A tryptophan set in a loop, between a leucine and an arginine, is the landmark of this site on the Appr-1-p processing protein from Enterobacterales. Nearby loops add a phenylalanine, a proline and a second tryptophan.

Target sequence: MNIVTGNLLAHDAACIVNPWNMNVFPHWLLLPAGVSRQLKKAAGPSPFRELARHGRMRPGSAVLTSGGRLNKPLIHVAGLNLLWRSTEAIVFRCTAAALALADSQGFASMAMPLIGAGTGGLSAEQSLRAIRAAAASTGSACNLHVVLWDGSDCP

The binder is a 68-residue minibinder that meets these loops with two helices.

Starting sequence: SSKLSLKELKYIMRKLKDVKKQYREIMKILKKKAKEDDEAKKKAKELRKSFKEFMKEFFQYLYKELNN

The two are predicted to dock like this:
Amino acid sequence: MNIVTGNLLAHDAACIVNPWNMNVFPHWLLLPAGVSRQLKKAAGPSPFRELARHGRMRPGSAVLTSGGRLNKPLIHVAGLNLLWRSTEAIVFRCTAAALALADSQGFASMAMPLIGAGTGGLSAEQSLRAIRAAAASTGSACNLHVVLWDGSDCP
Amino acid sequence: SSKLSLKELKYIMRKLKDVKKQYREIMKILKKKAKEDDEAKKKAKELRKSFKEFMKEFFQYLYKELNN
Repeated sequence: MNIVTGNLLAHDAACIVNPWNMNVFPHWLLLPAGVSRQLKKAAGPSPFRELARHGRMRPGSAVLTSGGRLNKPLIHVAGLNLLWRSTEAIVFRCTAAALALADSQGFASMAMPLIGAGTGGLSAEQSLRAIRAAAASTGSACNLHVVLWDGSDCP
Repeated sequence: SSKLSLKELKYIMRKLKDVKKQYREIMKILKKKAKEDDEAKKKAKELRKSFKEFMKEFFQYLYKELNN
């Protein structure tokens, strides 16, 4: 696992993690700005139509879609509960589920933002602690790159 | 850890207020388009259903968290 600063969308990785929610609203209902909004803007609507067909996501789960215009797959993780809050347990499960998907697809690398930080109520340290724990426990062959935007814990 | 603090509850309710505002704004646009656009009409109906279900589940979940 590597921690880097930079732009998540531009990072050289085989797939990108979208810090998503329980998927309870139509994808065209835009919530406040964040990584998900930037991903949708760059990828276009196609991955989010795929995600909509999956239906509701339990916190801690992950779903694979195409990346649309990004031309690399997206792994959407349900990092928030219904109250828009996260926990280290949710972040741990999201990270483990995303790495399991990446392994099943043979992805050599995965770029991921902090999950549940900021609006989710976790500090950057709490989020990173759970991500490290999950990465250490899975034994995944996928190289996980945690991308911090300009050294901050918000994109 | 089992009960929401007042600060946390205020934050959650503020986010709900913002989501409700966004819902109303989008619904207003969709209803205007729905007069001449069947796709907008379908979107408005779908959004209304999703929002009603969300509101019901949100308060059920919030009640459980307040009593934990």

All structures and outcomes here come from computer models, so every binding verdict is a prediction rather than a measurement. Each mutant is built from and compared with the reference, the best design so far. Mutations always refer to the binder.

## Mutant 1

What does Lys15→Asn/Leu47→Met/Leu62→Met do to the starting design?

Prediction: binding is weaker, and the reference stays. The new side chains keep their target partners: Trp84 for position 15, Pro26 and Trp28 for 47, and Leu83 for 62. Binder Val19 replaces Phe51 against target Phe25, and binder Glu65 gains a salt bridge to target Arg85. These contacts do not readily explain the loss.

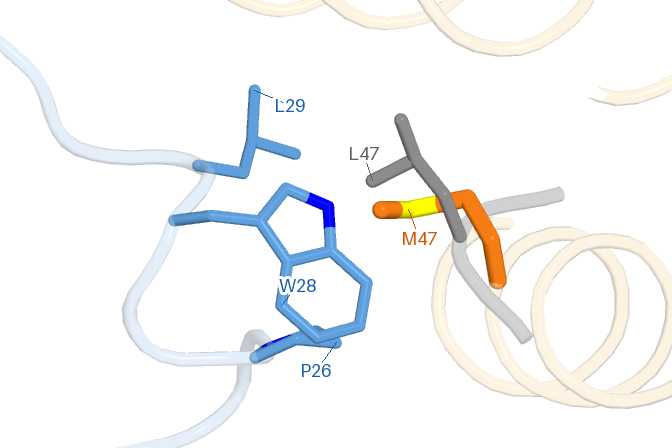
Leu47→Met beside target Pro26, Trp28 and Leu29, with the old side chain gray, the new one orange and target residues blue. Throughout, dashed lines are the polar contacts of just the one model drawn; a bond that most other predictions lack is treated as absent in the text.

## Mutant 2

How does Val19→Thr/Glu53→Arg fare?

Prediction: binding is improved, and this mutant becomes the reference. On the first helix, Thr19 rests against target Trp84 as valine does. On the second, Glu53 has no lasting target contact, while Arg53 approaches target Arg56. Like charges normally repel, so the gain is surprising. A new hydrogen bond from binder Glu46 to target Trp28 may contribute, but neither mutation can claim the credit alone.

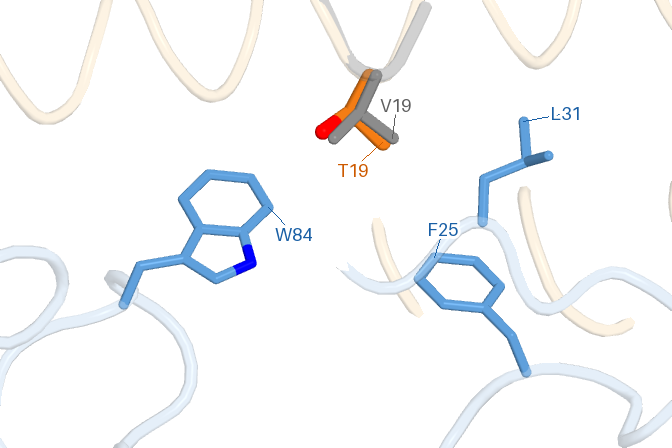
Val19→Thr with target Phe25, Leu31 and Trp84.

## Mutant 3

What follows from Leu4→Ala/Glu8→Phe/Glu46→Arg?

Prediction: the effect is negative, so the reference is kept. Shortening binder loop residue 4 removes its contact with target Arg85, and Phe8 merely leans on that arginine where glutamate forms a salt bridge. Arg46 only grazes target Trp28, giving up the hydrogen bond there and the packing on Pro26. Any of these losses could matter.

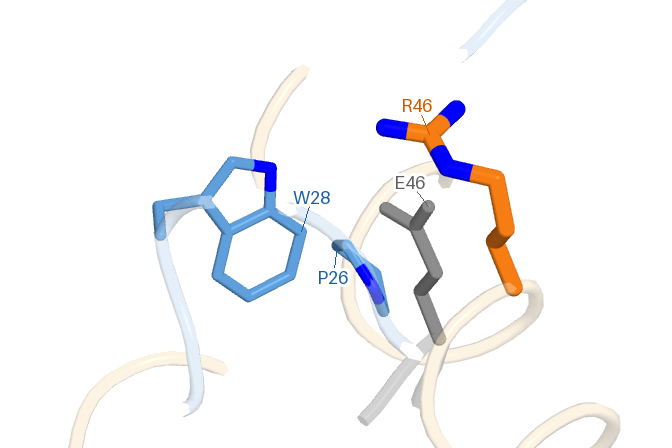
Glu46→Arg near target Pro26 and Trp28.

## Mutant 4

And Leu4→Asp/Ile12→Glu/Phe51→Val?

Prediction: the mutant is far less likely to bind, and the model cannot place it reliably. In the reference, binder Leu4 touches target Arg85, Ile12 touches Leu83 and Arg85, and Phe51 touches Phe25. Putting charges at two greasy contacts while shrinking a third plausibly removes too much nonpolar surface.

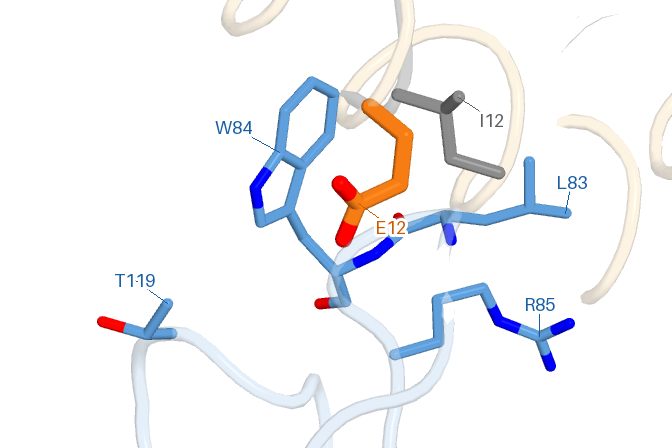
Ile12→Glu, overlaid on the reference pose, with target Leu83, Trp84 and Arg85.

## Mutant 5

What happens with Phe54→Arg/Glu57→Pro in the second helix?

Prediction: binding is much weaker, with no trustworthy model of the complex. In the reference, binder Phe54 nestles among target Phe25, Leu82 and Trp84, an awkward place for a charge. Proline cannot reproduce the salt bridge from binder Glu57 to target Arg56, and it tends to break helices. Either mutation might be enough.

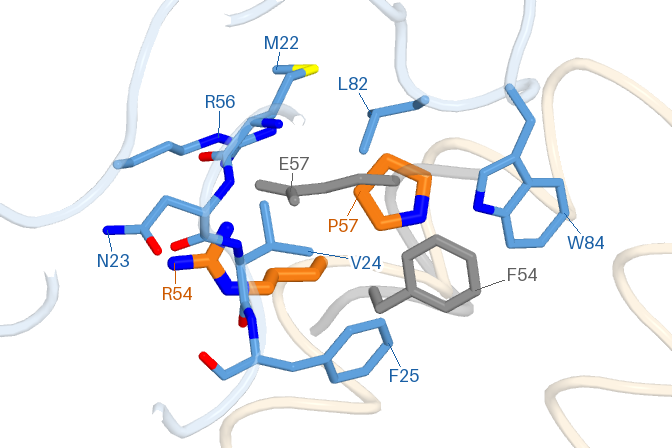
Phe54→Arg/Glu57→Pro, overlaid on the reference pose, with target Phe25, Arg56, Leu82 and Trp84.

## Mutant 6

Does Ser50→Ala make a difference?

Prediction: binding is essentially unchanged, and the reference keeps its serine. Both small side chains lie against target Pro26, which suggests that the hydroxyl contributes little.

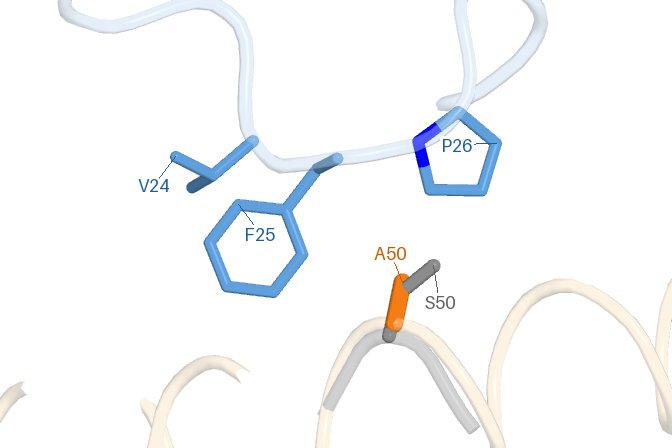
Ser50→Ala beside target Val24, Phe25 and Pro26.

## Mutant 7

What about Tyr61→Leu, toward the end of the second helix?

Prediction: binding is stronger, and Leu61 joins the reference. Tyrosine packs against target Asn81 and Leu83 and hydrogen-bonds to Asn81. Leucine keeps both packing partners without that bond, while binder Tyr11 loses its packing on target Thr119. A branched aliphatic side chain may simply fit here better than a ring. A hydrogen bond need not be a net gain, since its partners can also bond to water.

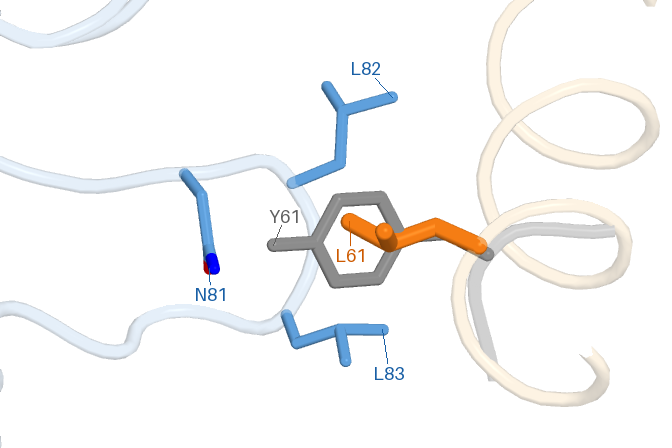
Tyr61→Leu with target Asn81, Leu82 and Leu83.

## Mutant 8

Where does Ile12→Thr/Thr19→Lys/Ser50→Ala lead?

Prediction: the effect is positive, and all three mutations are carried forward. Thr12 gives up isoleucine's contact with target Arg85 but stays against Leu83 and hydrogen-bonds to its backbone. The longer Lys19 reaches target Phe25 as well as Trp84, and lysine's carbon chain suits aromatic faces. Ala50 only brushes target Val24 and Pro26, where serine packs against Phe25 and Pro26.

Elsewhere, binder Tyr11 regains its packing on target Thr119, and binder Gln22 bonds to the backbone of target Leu30. Since Ser50→Ala alone is neutral, the other two mutations are the likelier contributors.

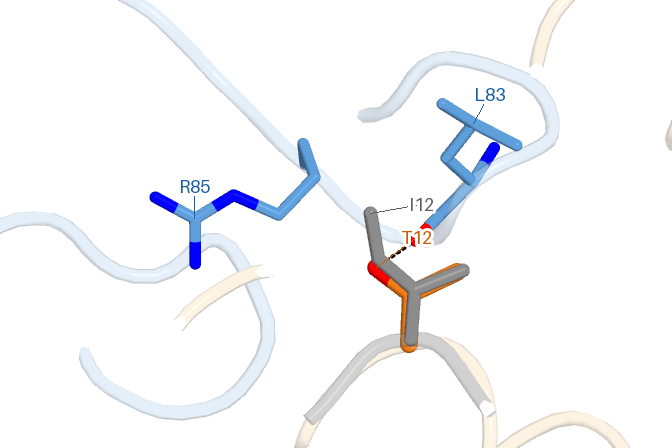
Ile12→Thr beside target Leu83 and Arg85.

## Mutant 9

What comes of Ile26→Leu/Glu46→Pro/Leu47→Glu?

Prediction: binding is sharply reduced, and no dependable pose emerges. In the reference, binder Ile26 only skims target Trp28 and Leu29, while Leu47 packs against both and against Pro26. Glu47 would bring a charge into that greasy patch. Pro46 forfeits the hydrogen bond to target Trp28 and may also kink the helix.

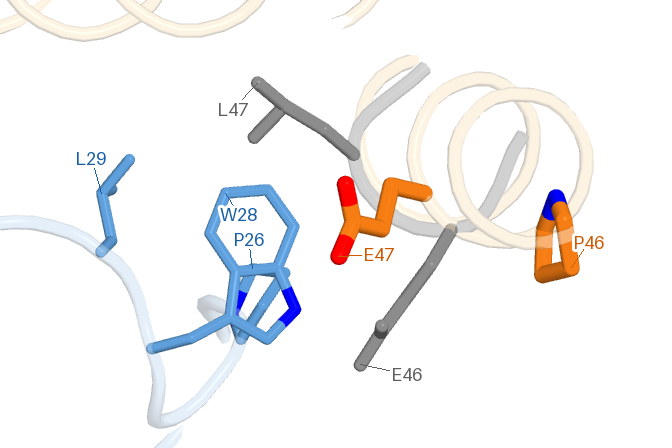
Glu46→Pro/Leu47→Glu, overlaid on the reference pose, with target Pro26, Trp28 and Leu29.

## Mutant 10

What does Glu46→Ile do on its own?

Prediction: binding is weaker, so Glu46 stays. Isoleucine touches target Trp28 but cannot accept a hydrogen bond from it, and the contact with target Pro26 disappears. Glutamate's combination of reach and a polar tip seems valuable here, which also fits the results with arginine and proline.

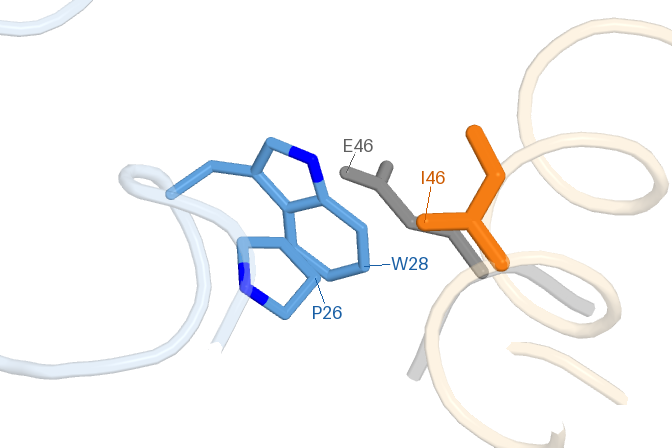
Glu46→Ile near target Pro26 and Trp28.

## Mutant 11

How does the model judge Lys43→Tyr/Phe54→Tyr?

Prediction: this mutant is much less likely to bind and is set aside. Tyr43 lies against target Trp28, as lysine does. Tyr54 keeps target Phe25 and Trp84 and adds a hydrogen bond to Trp84, but loses Leu82. The binder's first helix also suffers: Thr12 and Gln22 lose their bonds to the target backbone, and Lys19 leaves target Phe25. The extra hydroxyl may unseat the binder, though position 43 could also be responsible.

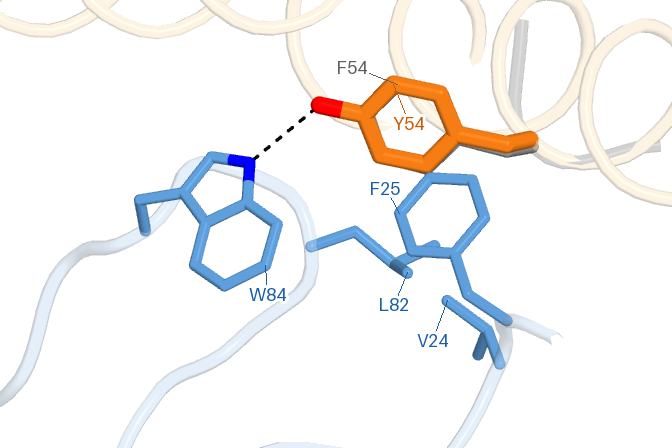
Phe54→Tyr among target Val24, Phe25, Leu82 and Trp84.

## Mutant 12

What is the effect of Lys43→Trp/Arg53→Asn/Leu61→Tyr?

Prediction: it is strongly negative, and the reference holds. Trp43 still touches target Trp28, but Asn53 falls out of contact with target Arg56. Tyr61 recovers its bond to target Asn81 and adds packing on Leu82, yet it reverses an earlier predicted gain. Binder Glu46 loses target Pro26 and Trp28, and binder Gln22 loses its backbone bond. The damage may be shared.

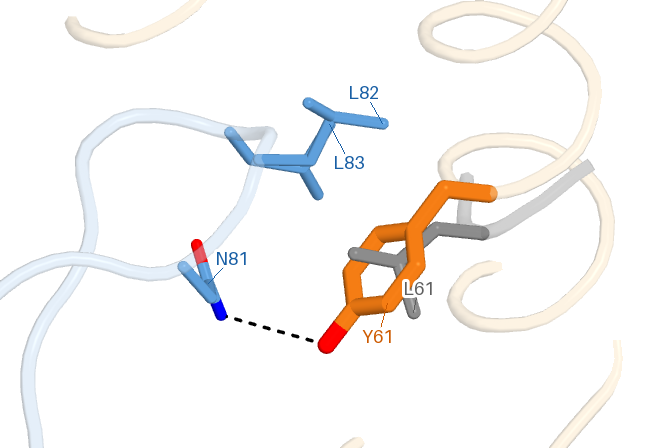
Leu61→Tyr with target Asn81, Leu82 and Leu83.

## Mutant 13

What should we expect of Tyr11→Trp/Glu46→Pro/Phe58→Lys?

Prediction: binding is far weaker, and the model settles on no reliable placement. Trp11 lacks the hydroxyl with which tyrosine can bond to the backbone of target Thr119. Proline again replaces the partner of target Trp28 in mid-helix. Lys58 puts a charge where phenylalanine covers target Leu83 and Trp84. The last two mutations are the more obvious suspects, but neither is tested alone.

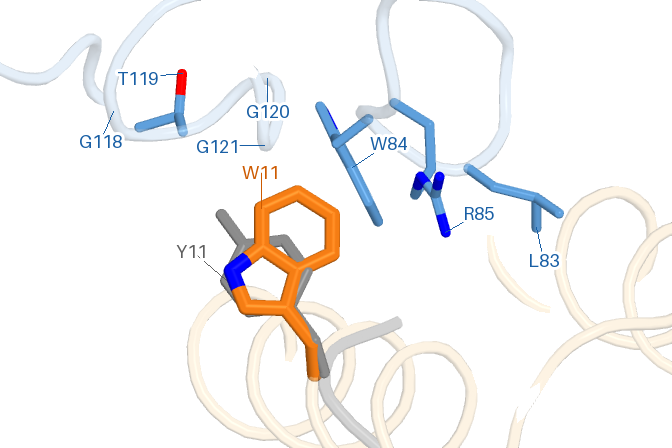
Tyr11→Trp, overlaid on the reference pose, near target Trp84, Gly118 and Thr119.

## Mutant 14

What does Arg53→Trp change?

Prediction: binding is about the same, so Arg53 remains. Tryptophan removes the like-charge pairing and spreads across target Val24, Arg56 and Leu82. Binder Ala50 and Phe58 gain contacts with target Phe25 and Leu82, respectively. However, binder Glu57 loses its salt bridge to target Arg56, and the gains and losses may cancel.

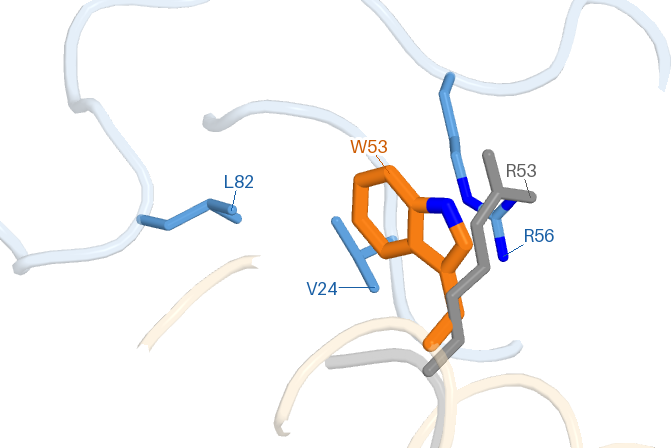
Arg53→Trp with target Val24, Arg56 and Leu82.

## Mutant 15

How does Lys43→Glu/Leu61→Ala compare?

Prediction: binding is greatly reduced, and neither mutation is kept. Ala61 touches target Leu83 but no longer reaches Asn81, so it may be too small. Glu43 stays against target Trp28, but binder Glu46 loses target Pro26 and Trp28, perhaps repelled by the new acid one turn away. Binder Gln22 again loses its backbone bond.

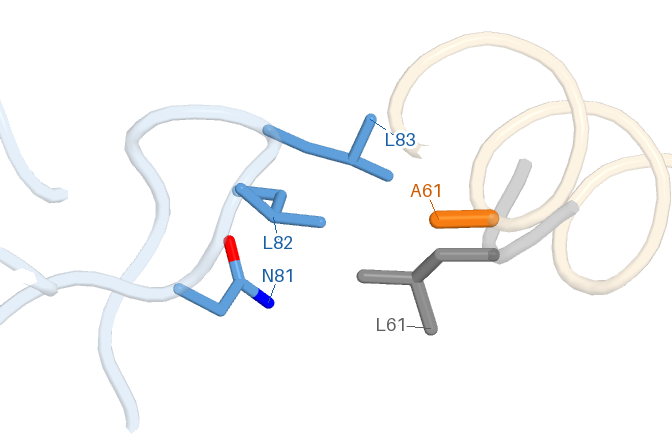
Leu61→Ala with target Asn81, Leu82 and Leu83.

## Mutant 16

What results from Tyr11→Lys/Thr12→Val/Gln22→Glu in the first helix?

Prediction: binding is little changed, and the reference is retained. Lys11 lets go of target Thr119, Val12 trades the backbone bond at target Leu83 for packing on Arg85, and Glu22 only grazes target Leu30. Binder Lys15 now bonds to the Thr119 backbone, perhaps compensating. The three original hydrogen bonds appear replaceable.

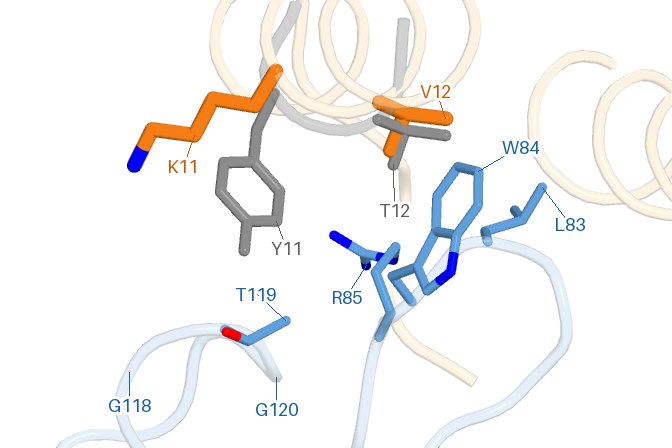
Tyr11→Lys/Thr12→Val with target Leu83, Arg85 and Thr119.

## What the target favors

The best design is mutant 8, which carries Ile12→Thr/Thr19→Lys/Ser50→Ala on top of the earlier gains. Against the starting sequence, that amounts to Ile12→Thr/Val19→Lys/Ser50→Ala/Glu53→Arg/Tyr61→Leu. Its interface is modelled with confidence, and its predicted binding is far stronger than at the start.

Final sequence: SSKLSLKELKYTMRKLKDKKKQYREIMKILKKKAKEDDEAKKKAKELRKAFKRFMKEFFQLLYKELNN

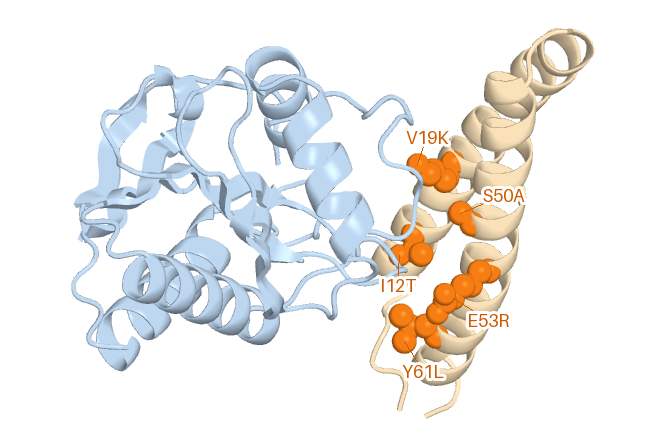
The final complex, with the target pale blue, the binder pale orange and side chains that differ from the start as orange spheres.

The predictions favor a nonpolar core: binder Phe54 and Phe58 over target Phe25 and Leu82 to Trp84, Leu47 against target Pro26, Trp28 and Leu29, and Leu61 and Leu62 against target Leu83. Single mutations give the firmest lessons, favoring leucine over tyrosine at binder position 61 and glutamate over isoleucine at 46.

Around that core, the favored design lays binder Lys15 and Lys19 against target Trp84 and Lys43 against Trp28. Binder Glu8 and Glu57 pair with target Arg85 and Arg56. There is some latitude at binder positions 11 and 22, at 12 with threonine or valine, at 50 with serine or alanine, and at 53 with arginine or tryptophan.

The predictions disfavor charges at binder positions 12, 47, 54 and 58, proline within the second helix, tyrosine at 54, alanine at 61 and the tested replacements of Lys43. Each of these appears only alongside other mutations, so they are cautions rather than separately established rules.